Researcher: The target is the bacterial hydrogenase 3 maturation endopeptidase HyCI.

Target sequence: MRPLIKDLFEPVPGGVTLVITVGNGLRSDDGAGPYIAAKAAEPHPGVALLDAGDKPENVLDKAVSFKPARTIIIDAADFGGQPGDIRLLPEDAIPSNTLTTHTFPLPVVAKMIAEDTGSEIFFIGIQPKSMAFGEGLSDEVRAAADLIVQYISA

Starting minibinder sequence: MTLEEKAELFRKEVREKRKAGKLPKKEIKKRARKAVREMRFAESEEERKLYIAYIEILLDELR

This is the structural model for those sequences.
């Protein structure tokens, strides 16, 4: 049975839930991750938040230092949904743009965290409306991001 | 040498060291994380892609 997305943000007994947000604030709805990180100023106790921006490899050492029991990686992802849809994604559904762009592969970051900490890994995608150059979230994606901020802060 | 040729040579070397007991999982993890840190200073996209290929090869041995 797949967990409800909101349940992933609940405290893990004896452990830390680490949320890693990924994205680029200069690419419209790809800024959802940075937006979430900026808005979730007071995570619920037992939840830690790392803003990786568009370089998730740069937070790897810090992520491992939390020794998380659960790691949730949040990024904009095109899974064929409606703009603003939020979905728990299997690892093989994460777009692999890592060998062709400046973005490091999220599955590799996830595997390194899991191997070093034993953490469970979850990928949450937010369906973008636009990834065009420019700042600002669409209304649909902003609403999705605000919901995730509530889950982190609850 | 091409990126694919360099990656294949590295893969063979890693497999041989694993079979010989010269590359325990702890060392693989250490080398993968070191490669991530060094990649931050890569001077070209080709060098960056090579680091990523090496990291993936190392992590494949942890399956």
């Amino acid at each position: 049975m797949r967990p409800l997305i909101k349940d992933l943000f609940e405290p893990v007994p004896g452990g830390v839930t680490l949320v890693i947000t990924v994205g680029n604030g200069l690419r419209s709805d790809d800024g959802a991750g940075p937006y979430i990180a900026a808005k979730a100023a007071e995570p619920h106790p037992g939840v830690a938040l790392l803003d990786a921006g568009d370089k998730p490899e740069n937070v790897l050492d810090k992520a491992v230092s939390f020794k998380p029991a659960r790691t949730i990686i949040i990024d904009a992802a095109d899974f064929g949904g409606q703009p603003g849809d939020i979905r728990l994604l299997p690892e093989d559904a994460i777009p692999s743009n890592t060998l062709t762009t400046h973005t490091f592969p999220l599955p590799v970051v996830a595997k390194m965290i899991a191997e070093d900490t034993g953490s469970e890994i979850f990928f949450i995608g937010i369906q973008p409306k636009s990834m065009a150059f420019g700042e600002g979230l669409s209304d649909e994606v902003r609403a999705a991001a605000d919901l995730i901020v509530q889950y982190i802060s609850a | 040498m091409t990126l694919e040729e360099k990656a294949e040579l590295f893969r063979k070397e890693v497999r041989e060291k694993r079979k010989a007991g010269k590359l325990p999982k702890k060392e693989i993890k250490k080398r993968a994380r070191k490669a991530v840190r060094e990649m931050r200073f890569a001077e070209s996209e080709e060098e960056r892609k090579l680091y990523i290929a090496y990291i993936e090869i190392l992590l494949d041995e942890l399956r």

Modeller: All structures and binding effects here are predictions from modelled interfaces, not measurements.

Researcher: The first round changes Lys29 to Leu in the binder's second helix. The lysine rests against target Glu115 and hydrogen bonds to its backbone. What happens to binding?

Modeller: It likely goes up, so this variant becomes the parent, the design that further replacements build on. Leu29 gives up the hydrogen bond but still lies against Glu115, while binder Lys25 gains packing and a salt bridge with that glutamate. The two may divide the work well, with leucine supplying a nonpolar surface and lysine the charge.

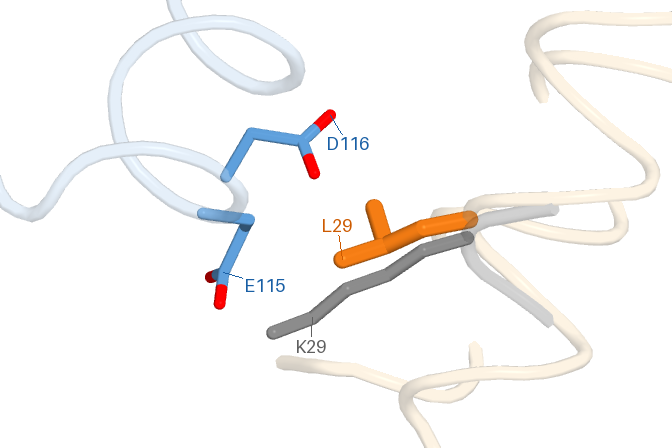
Lys29 to Leu near target Glu115 and Asp116, with the old side chain gray, the new one orange and target residues blue. Only one of the repeated predictions is pictured each time, with dashes for its possible hydrogen bonds; some don't hold up in repeat predictions, and the text doesn't count them.

Researcher: In the same helix, binder Arg33 touches target Met112 and forms a salt bridge with Asp116. What does Arg33 to Met do to engagement?

Modeller: It probably becomes far weaker, and the parent keeps Arg33. No reliable bound arrangement emerges. Methionine could suit the nonpolar Met112, but it has no charge or hydrogen bond donor for Asp116, which may explain the loss.

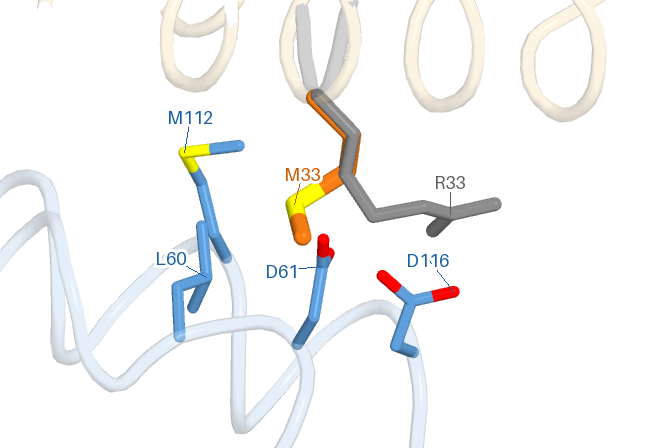
Arg33 to Met, overlaid on the parent's pose, with target Leu60, Asp61, Met112 and Asp116.

Researcher: Binder Lys25, also in the second helix, has that packing and salt bridge with target Glu115. Is binding increased, decreased or unchanged by Lys25 to Ile?

Modeller: Decreased, in the prediction, so Lys25 stays. The variant's placement on the target is uncertain. A short, branched hydrocarbon cannot pair with a carboxylate, so losing the salt bridge is a plausible cause.

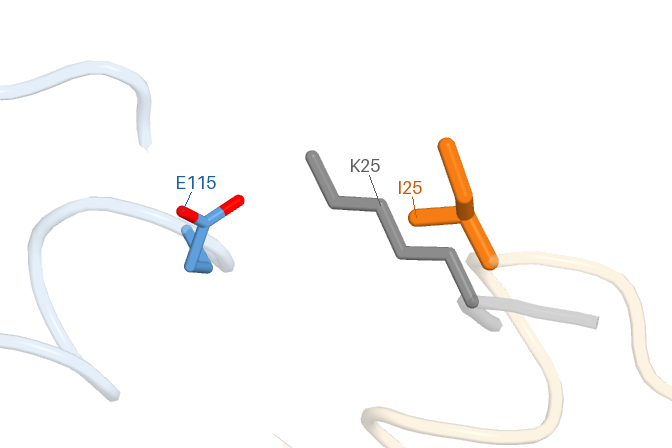
Lys25 to Ile beside target Glu115.

Researcher: Back at binder Arg33, with its contacts to target Met112 and Asp116, would Arg33 to Tyr give a firmer hold?

Modeller: Yes, a firmer hold is predicted, and Tyr33 joins the parent. It packs against both Met112 and Asp116 and hydrogen bonds to the aspartate. The position apparently needs no positive charge, provided the side chain offers both a packing surface and a donor that reaches Asp116.

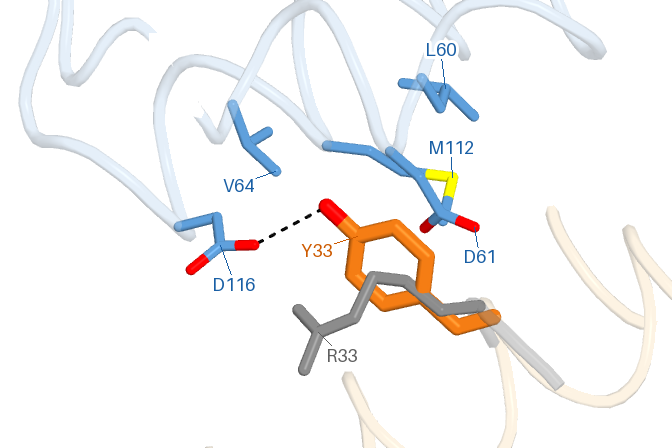
Arg33 to Tyr among target Leu60, Asp61, Val64, Met112 and Asp116.

Researcher: That tyrosine now covers target Met112 and bonds to Asp116. Should Tyr33 to Asn count as a gain of binding?

Modeller: No, it is predicted to lose a great deal, and Tyr33 remains. The binder finds no convincing position on the target. Asparagine can donate hydrogen bonds, but it is probably too short to reach Asp116 while also covering Met112.

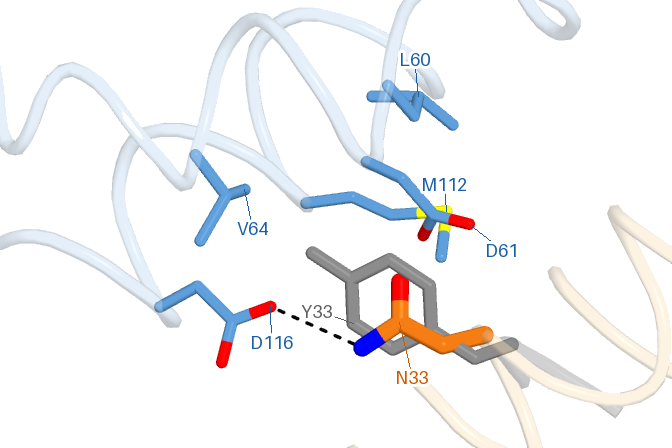
Tyr33 to Asn with target Leu60, Asp61, Val64, Met112 and Asp116.

Researcher: One helical turn along, binder Val36 nestles against target Glu57, Leu60 and Met112. What happens to binding with Val36 to Phe?

Modeller: It likely falls sharply, so the parent keeps valine. There is no dependable complex to read contacts from. Valine already meets target side chains closely, and I infer that a phenyl ring is too bulky for the space between them.

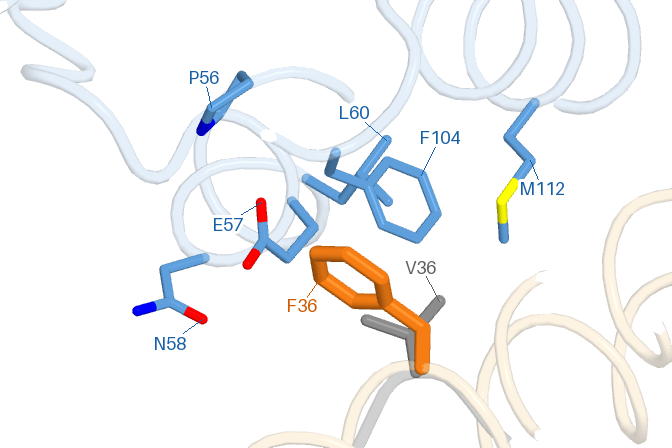
Val36 to Phe, overlaid on the parent's pose, with target residues including Glu57, Leu60, Phe104 and Met112.

Researcher: In the binder's third helix, Arg48 makes a salt bridge with target Glu57 and a hydrogen bond to the backbone of His102. What consequence do you predict for Arg48 to Lys?

Modeller: Probably much weaker engagement, and Arg48 is retained. The variant has no well-defined binding mode. Lysine preserves the charge, so the difference may lie in the reach or shape of arginine's flat guanidinium group, though no new contacts are available to confirm that.

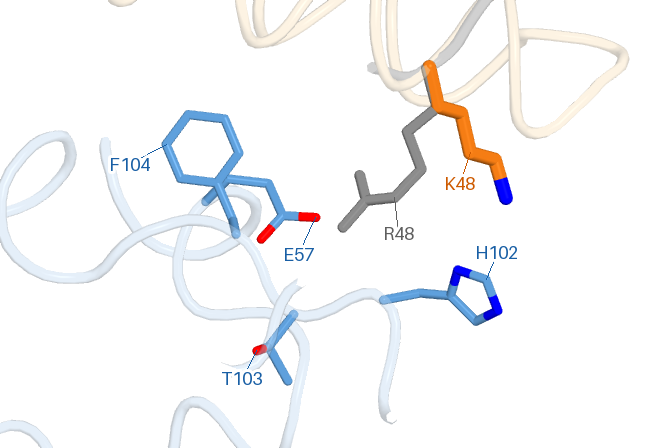
Arg48 to Lys, overlaid on the parent's pose, with target Glu57, His102, Thr103 and Phe104.

Researcher: Further along that helix, binder Glu56 leans on target Val108. How would you classify the effect of Glu56 to Arg?

Modeller: As a large predicted decrease, which leaves Glu56 in place. Again the bound arrangement is unresolved. Glutamate's methylene groups can pack against valine, and the longer, oppositely charged arginine may fit that spot poorly. Size and charge cannot be separated here.

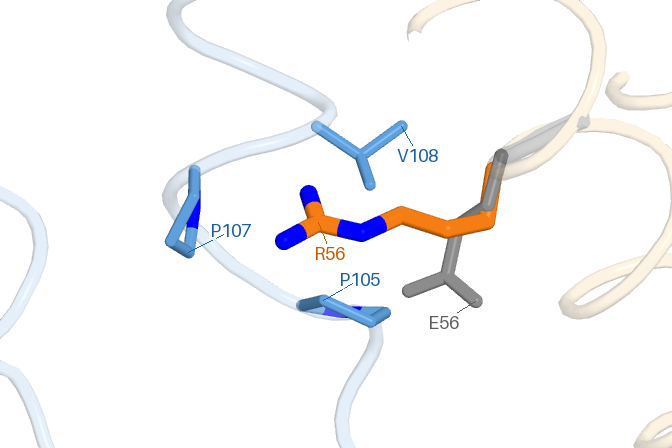
Glu56 to Arg, overlaid on the parent's pose, with target Pro105, Pro107 and Val108.

Researcher: Binder Glu45, early in the third helix, touches target His102 and hydrogen bonds to it. With Glu45 to Ile, would the binder hold on more firmly?

Modeller: No, it is expected to hold about as firmly as before, and the parent is unchanged. Ile45 touches His102 without the hydrogen bond. New packing also appears between binder Ala32 and target Met112, and between binder Arg48 and His102. Either the bond is worth little or these contacts offset its loss.

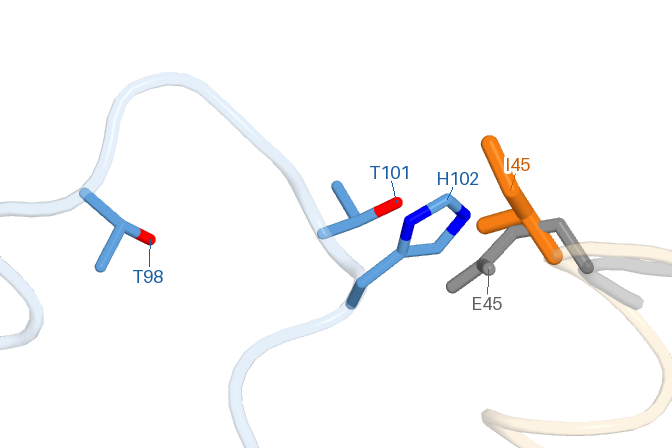
Glu45 to Ile near target Thr98, Thr101 and His102.

Researcher: Binder Leu29 lies against target Glu115. Is Leu29 to Val a gain-of-binding replacement?

Modeller: No, the predicted loss is large, so Leu29 stays. Valine only grazes Glu115. Binder Tyr33 trades its hydrogen bond to target Asp116 for one to the Met112 backbone, binder Arg48 loses its bond to the target's His102 backbone, and binder Arg40 gains contact with target Asn58. Valine is shorter and less suited to a helix, so it may shift how the whole binder sits.

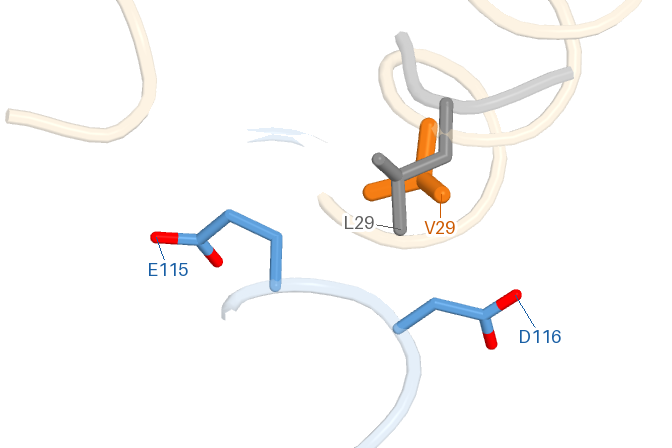
Leu29 to Val beside target Glu115 and Asp116.

Researcher: This round combines Lys25 to Tyr with Arg48 to Asn. In the parent, Lys25 pairs with target Glu115, while Arg48 engages target Glu57 and the His102 backbone. What happens to binding?

Modeller: It likely goes down, and neither replacement is kept. Tyr25 hydrogen bonds to Glu115, but Asn48 makes no lasting contact. Binder Leu29 and Val36 gain packing with target Asp116 and Phe104 respectively, while binder Met39 loses Glu57. Giving up the charge pairs may outweigh the gains, but neither replacement can be blamed alone.

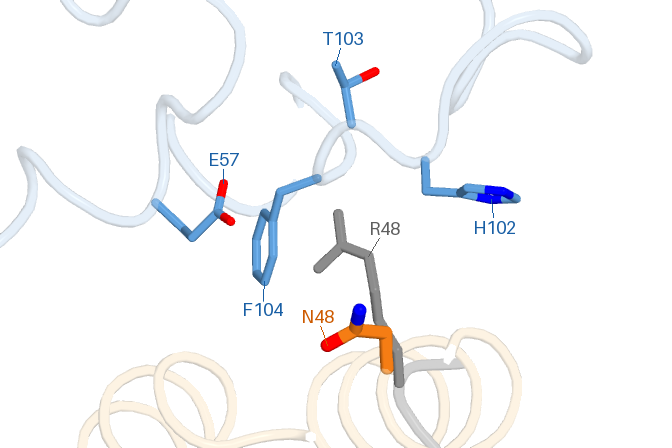
Arg48 to Asn with target Glu57, His102, Thr103 and Phe104.

Researcher: Binder Arg40, in the second helix, only brushes target Asn58, and binder Glu45 touches and bonds to target His102. What do Arg40 to Gln and Glu45 to Asp together mean for engagement?

Modeller: Probably stronger engagement, and both enter the parent. Gln40 hydrogen bonds to Asn58, while the shorter Asp45 has no persistent target contact. Amides pair well because each can donate and accept hydrogen bonds. That may contribute, although this round isolates neither replacement.

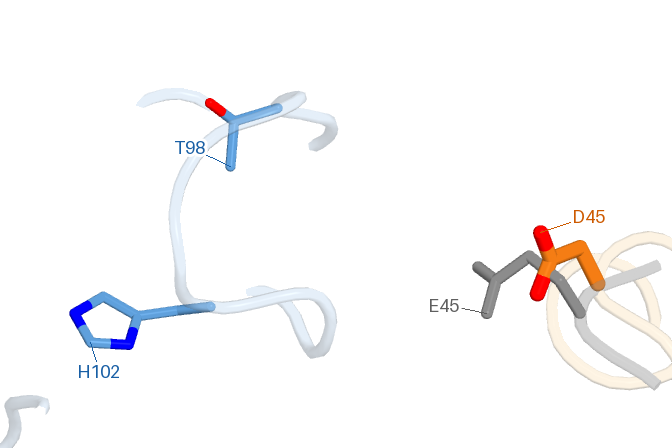
Glu45 to Asp near target Thr98 and His102.

Researcher: Binder Glu56 still rests on target Val108. Does Glu56 to Ala leave binding increased, decreased or unchanged?

Modeller: Decreased, by prediction, so glutamate stays. Alanine makes no consistent contact with the target and is presumably too short to reach Val108. Together with the arginine result, this suggests that the position needs some length but does not accept just any long side chain.

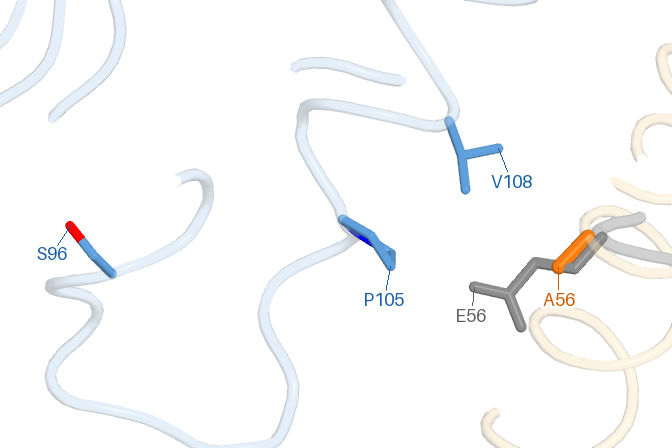
Glu56 to Ala with target Ser96, Pro105 and Val108.

Researcher: Binder Leu59, in the third helix, sits against target Lys111 and Met112. Would Leu59 to Phe tighten the hold?

Modeller: No, the modelled hold is far looser, and Leu59 is kept. Phenylalanine retains both neighbours and adds target Glu115, so the contacts alone do not explain the drop. The rigid ring may fit less comfortably than leucine despite touching more of the target.

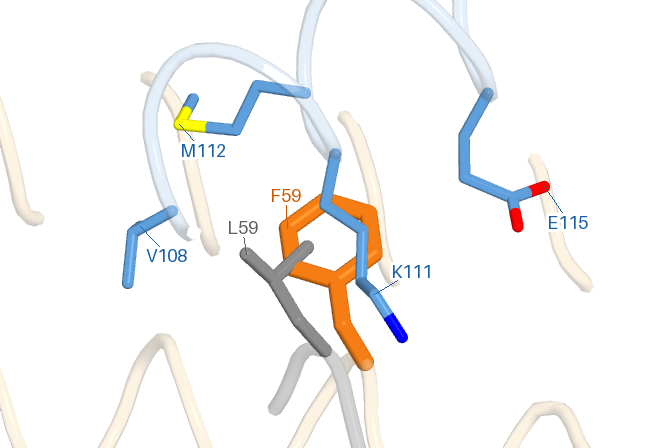
Leu59 to Phe among target Val108, Lys111, Met112 and Glu115.

Researcher: In the second helix, binder Met39 contacts target Glu57 and Phe104. Should Met39 to Tyr be considered a gain of binding?

Modeller: Yes, it is predicted to gain, and Tyr39 is carried forward. It keeps the same partners, and binder Val36 now meets Phe104 too. An aromatic ring may complement Phe104 better than flexible methionine does. Binder Arg48 loses its salt bridge to target Glu57, so that pairing appears dispensable in this setting.

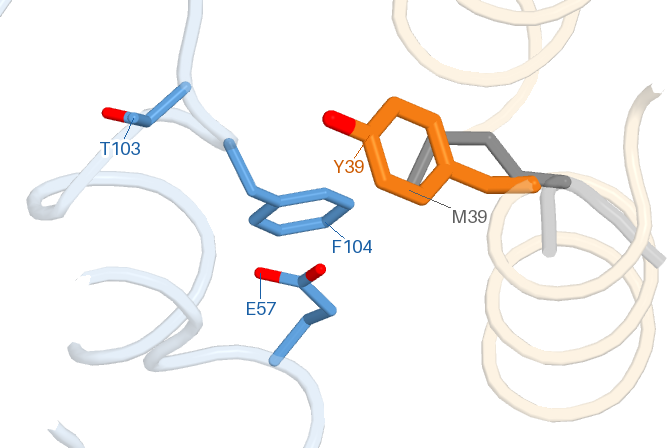
Met39 to Tyr beside target Glu57, Thr103 and Phe104.

Researcher: Binder Ala35 in the second helix and Asp60 in the third have no regular contact with the target. What happens with Ala35 to Asn plus Asp60 to Ala?

Modeller: Binding likely stays put, and neither is adopted. The new residues also make no sustained contact, which probably explains why the pair matters so little.

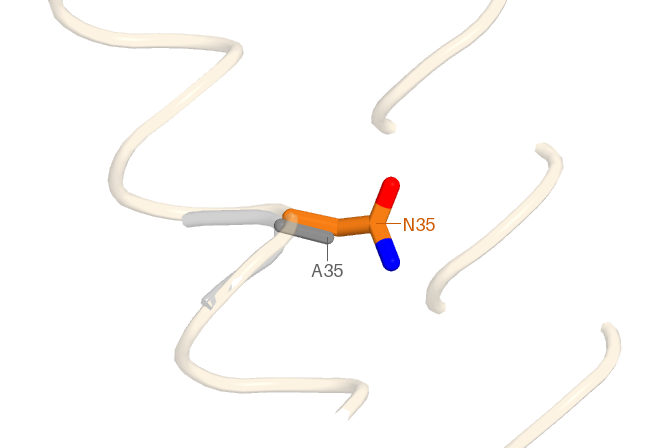
Ala35 to Asn, with no target residue close enough to be drawn.

Researcher: Binder Glu38, in the second helix, also lacks a stable partner on the target. What do you predict for Glu38 to Lys?

Modeller: Probably no real change in engagement, so the parent stands. Lys38 finds no partner either, which may be why the charge reversal is tolerated. Binder Tyr39 gains a hydrogen bond to target Thr103, without evident benefit.

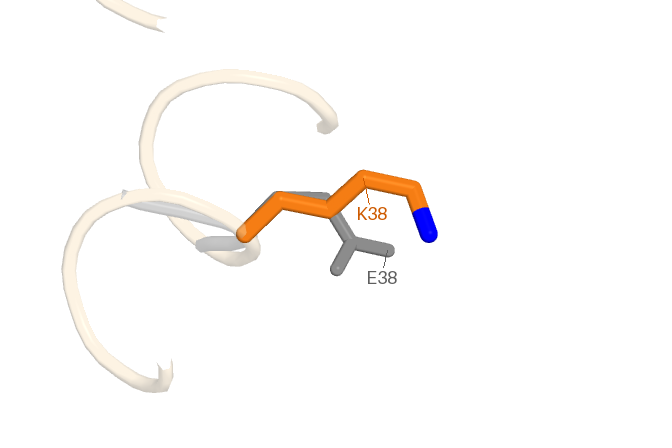
Glu38 to Lys, with no target residue near enough to show.

Researcher: Glu16, in the binder's first helix, makes no lasting target contact. How would you classify Glu16 to Ala?

Modeller: Predicted binding is essentially unchanged, and Glu16 stays. Alanine does not engage the target either, consistent with this position lying outside the interface.

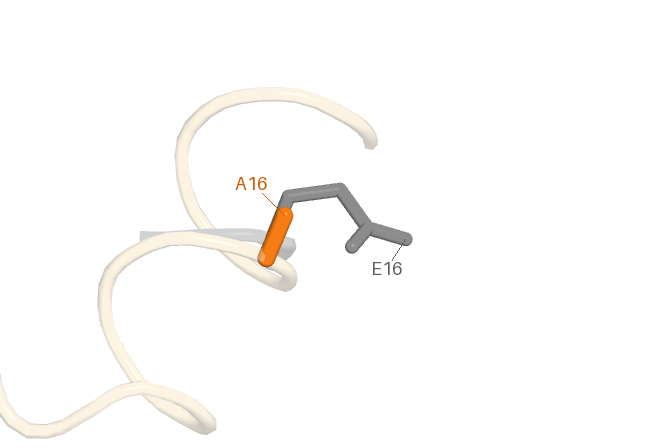
Glu16 to Ala, with no target residue within drawing range.

Researcher: Which design is best overall?

Modeller: The one carrying Lys29 to Leu, Arg33 to Tyr, Met39 to Tyr, Arg40 to Gln and Glu45 to Asp. It is predicted to bind far better than the start, and its interface is modelled with confidence.

Final sequence: MTLEEKAELFRKEVREKRKAGKLPKKEILKRAYKAVREYQFAESDEERKLYIAYIEILLDELR

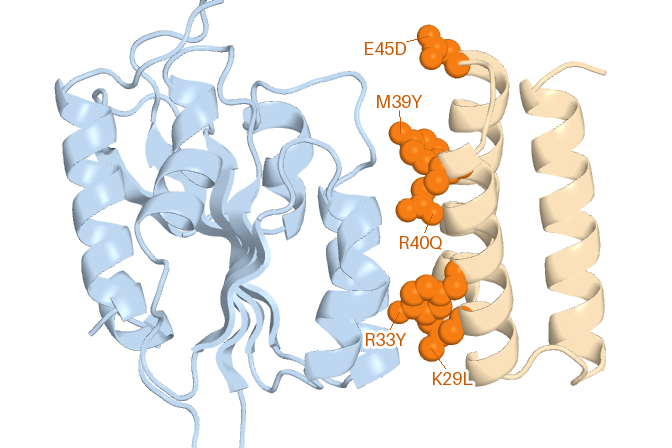
The whole final complex, with the target pale blue, the binder pale orange and side chains that differ from the start as orange spheres.

Researcher: What does this target want from a binder?

Modeller: The predictions favor closely fitted nonpolar packing from the second and third helices, flanked by polar contacts. Binder Val36, Tyr39, Ile52 and Ile55 gather around target Phe104, while binder Tyr33, Val36 and Leu59 cover target Met112. Binder Lys25, Leu29 and Leu62 meet target Glu115. The roles of Ile52, Ile55 and Leu62 rest on contacts alone, since no round replaces them.

Among the side chains tried, the predictions favor a positive charge at binder position 25, leucine's reach at 29, and a ring at 33 with a donor for target Asp116. They also prefer compact hydrophobic residues at 36 and 59, an aromatic at 39, and glutamate at 56 against target Val108. Gln40, bonded to target Asn58, is favored in combination with Asp45.

They argue against phenylalanine at 36 or 59, valine at 29, methionine or asparagine at 33, and alanine or arginine at 56. Arg48 merits caution, since lysine there is predicted to be very costly in an earlier parent, although the arginine is not among the final interface contacts. The replacements at 16, 35, 38 and 60, which do not engage the target, offer no predicted gain.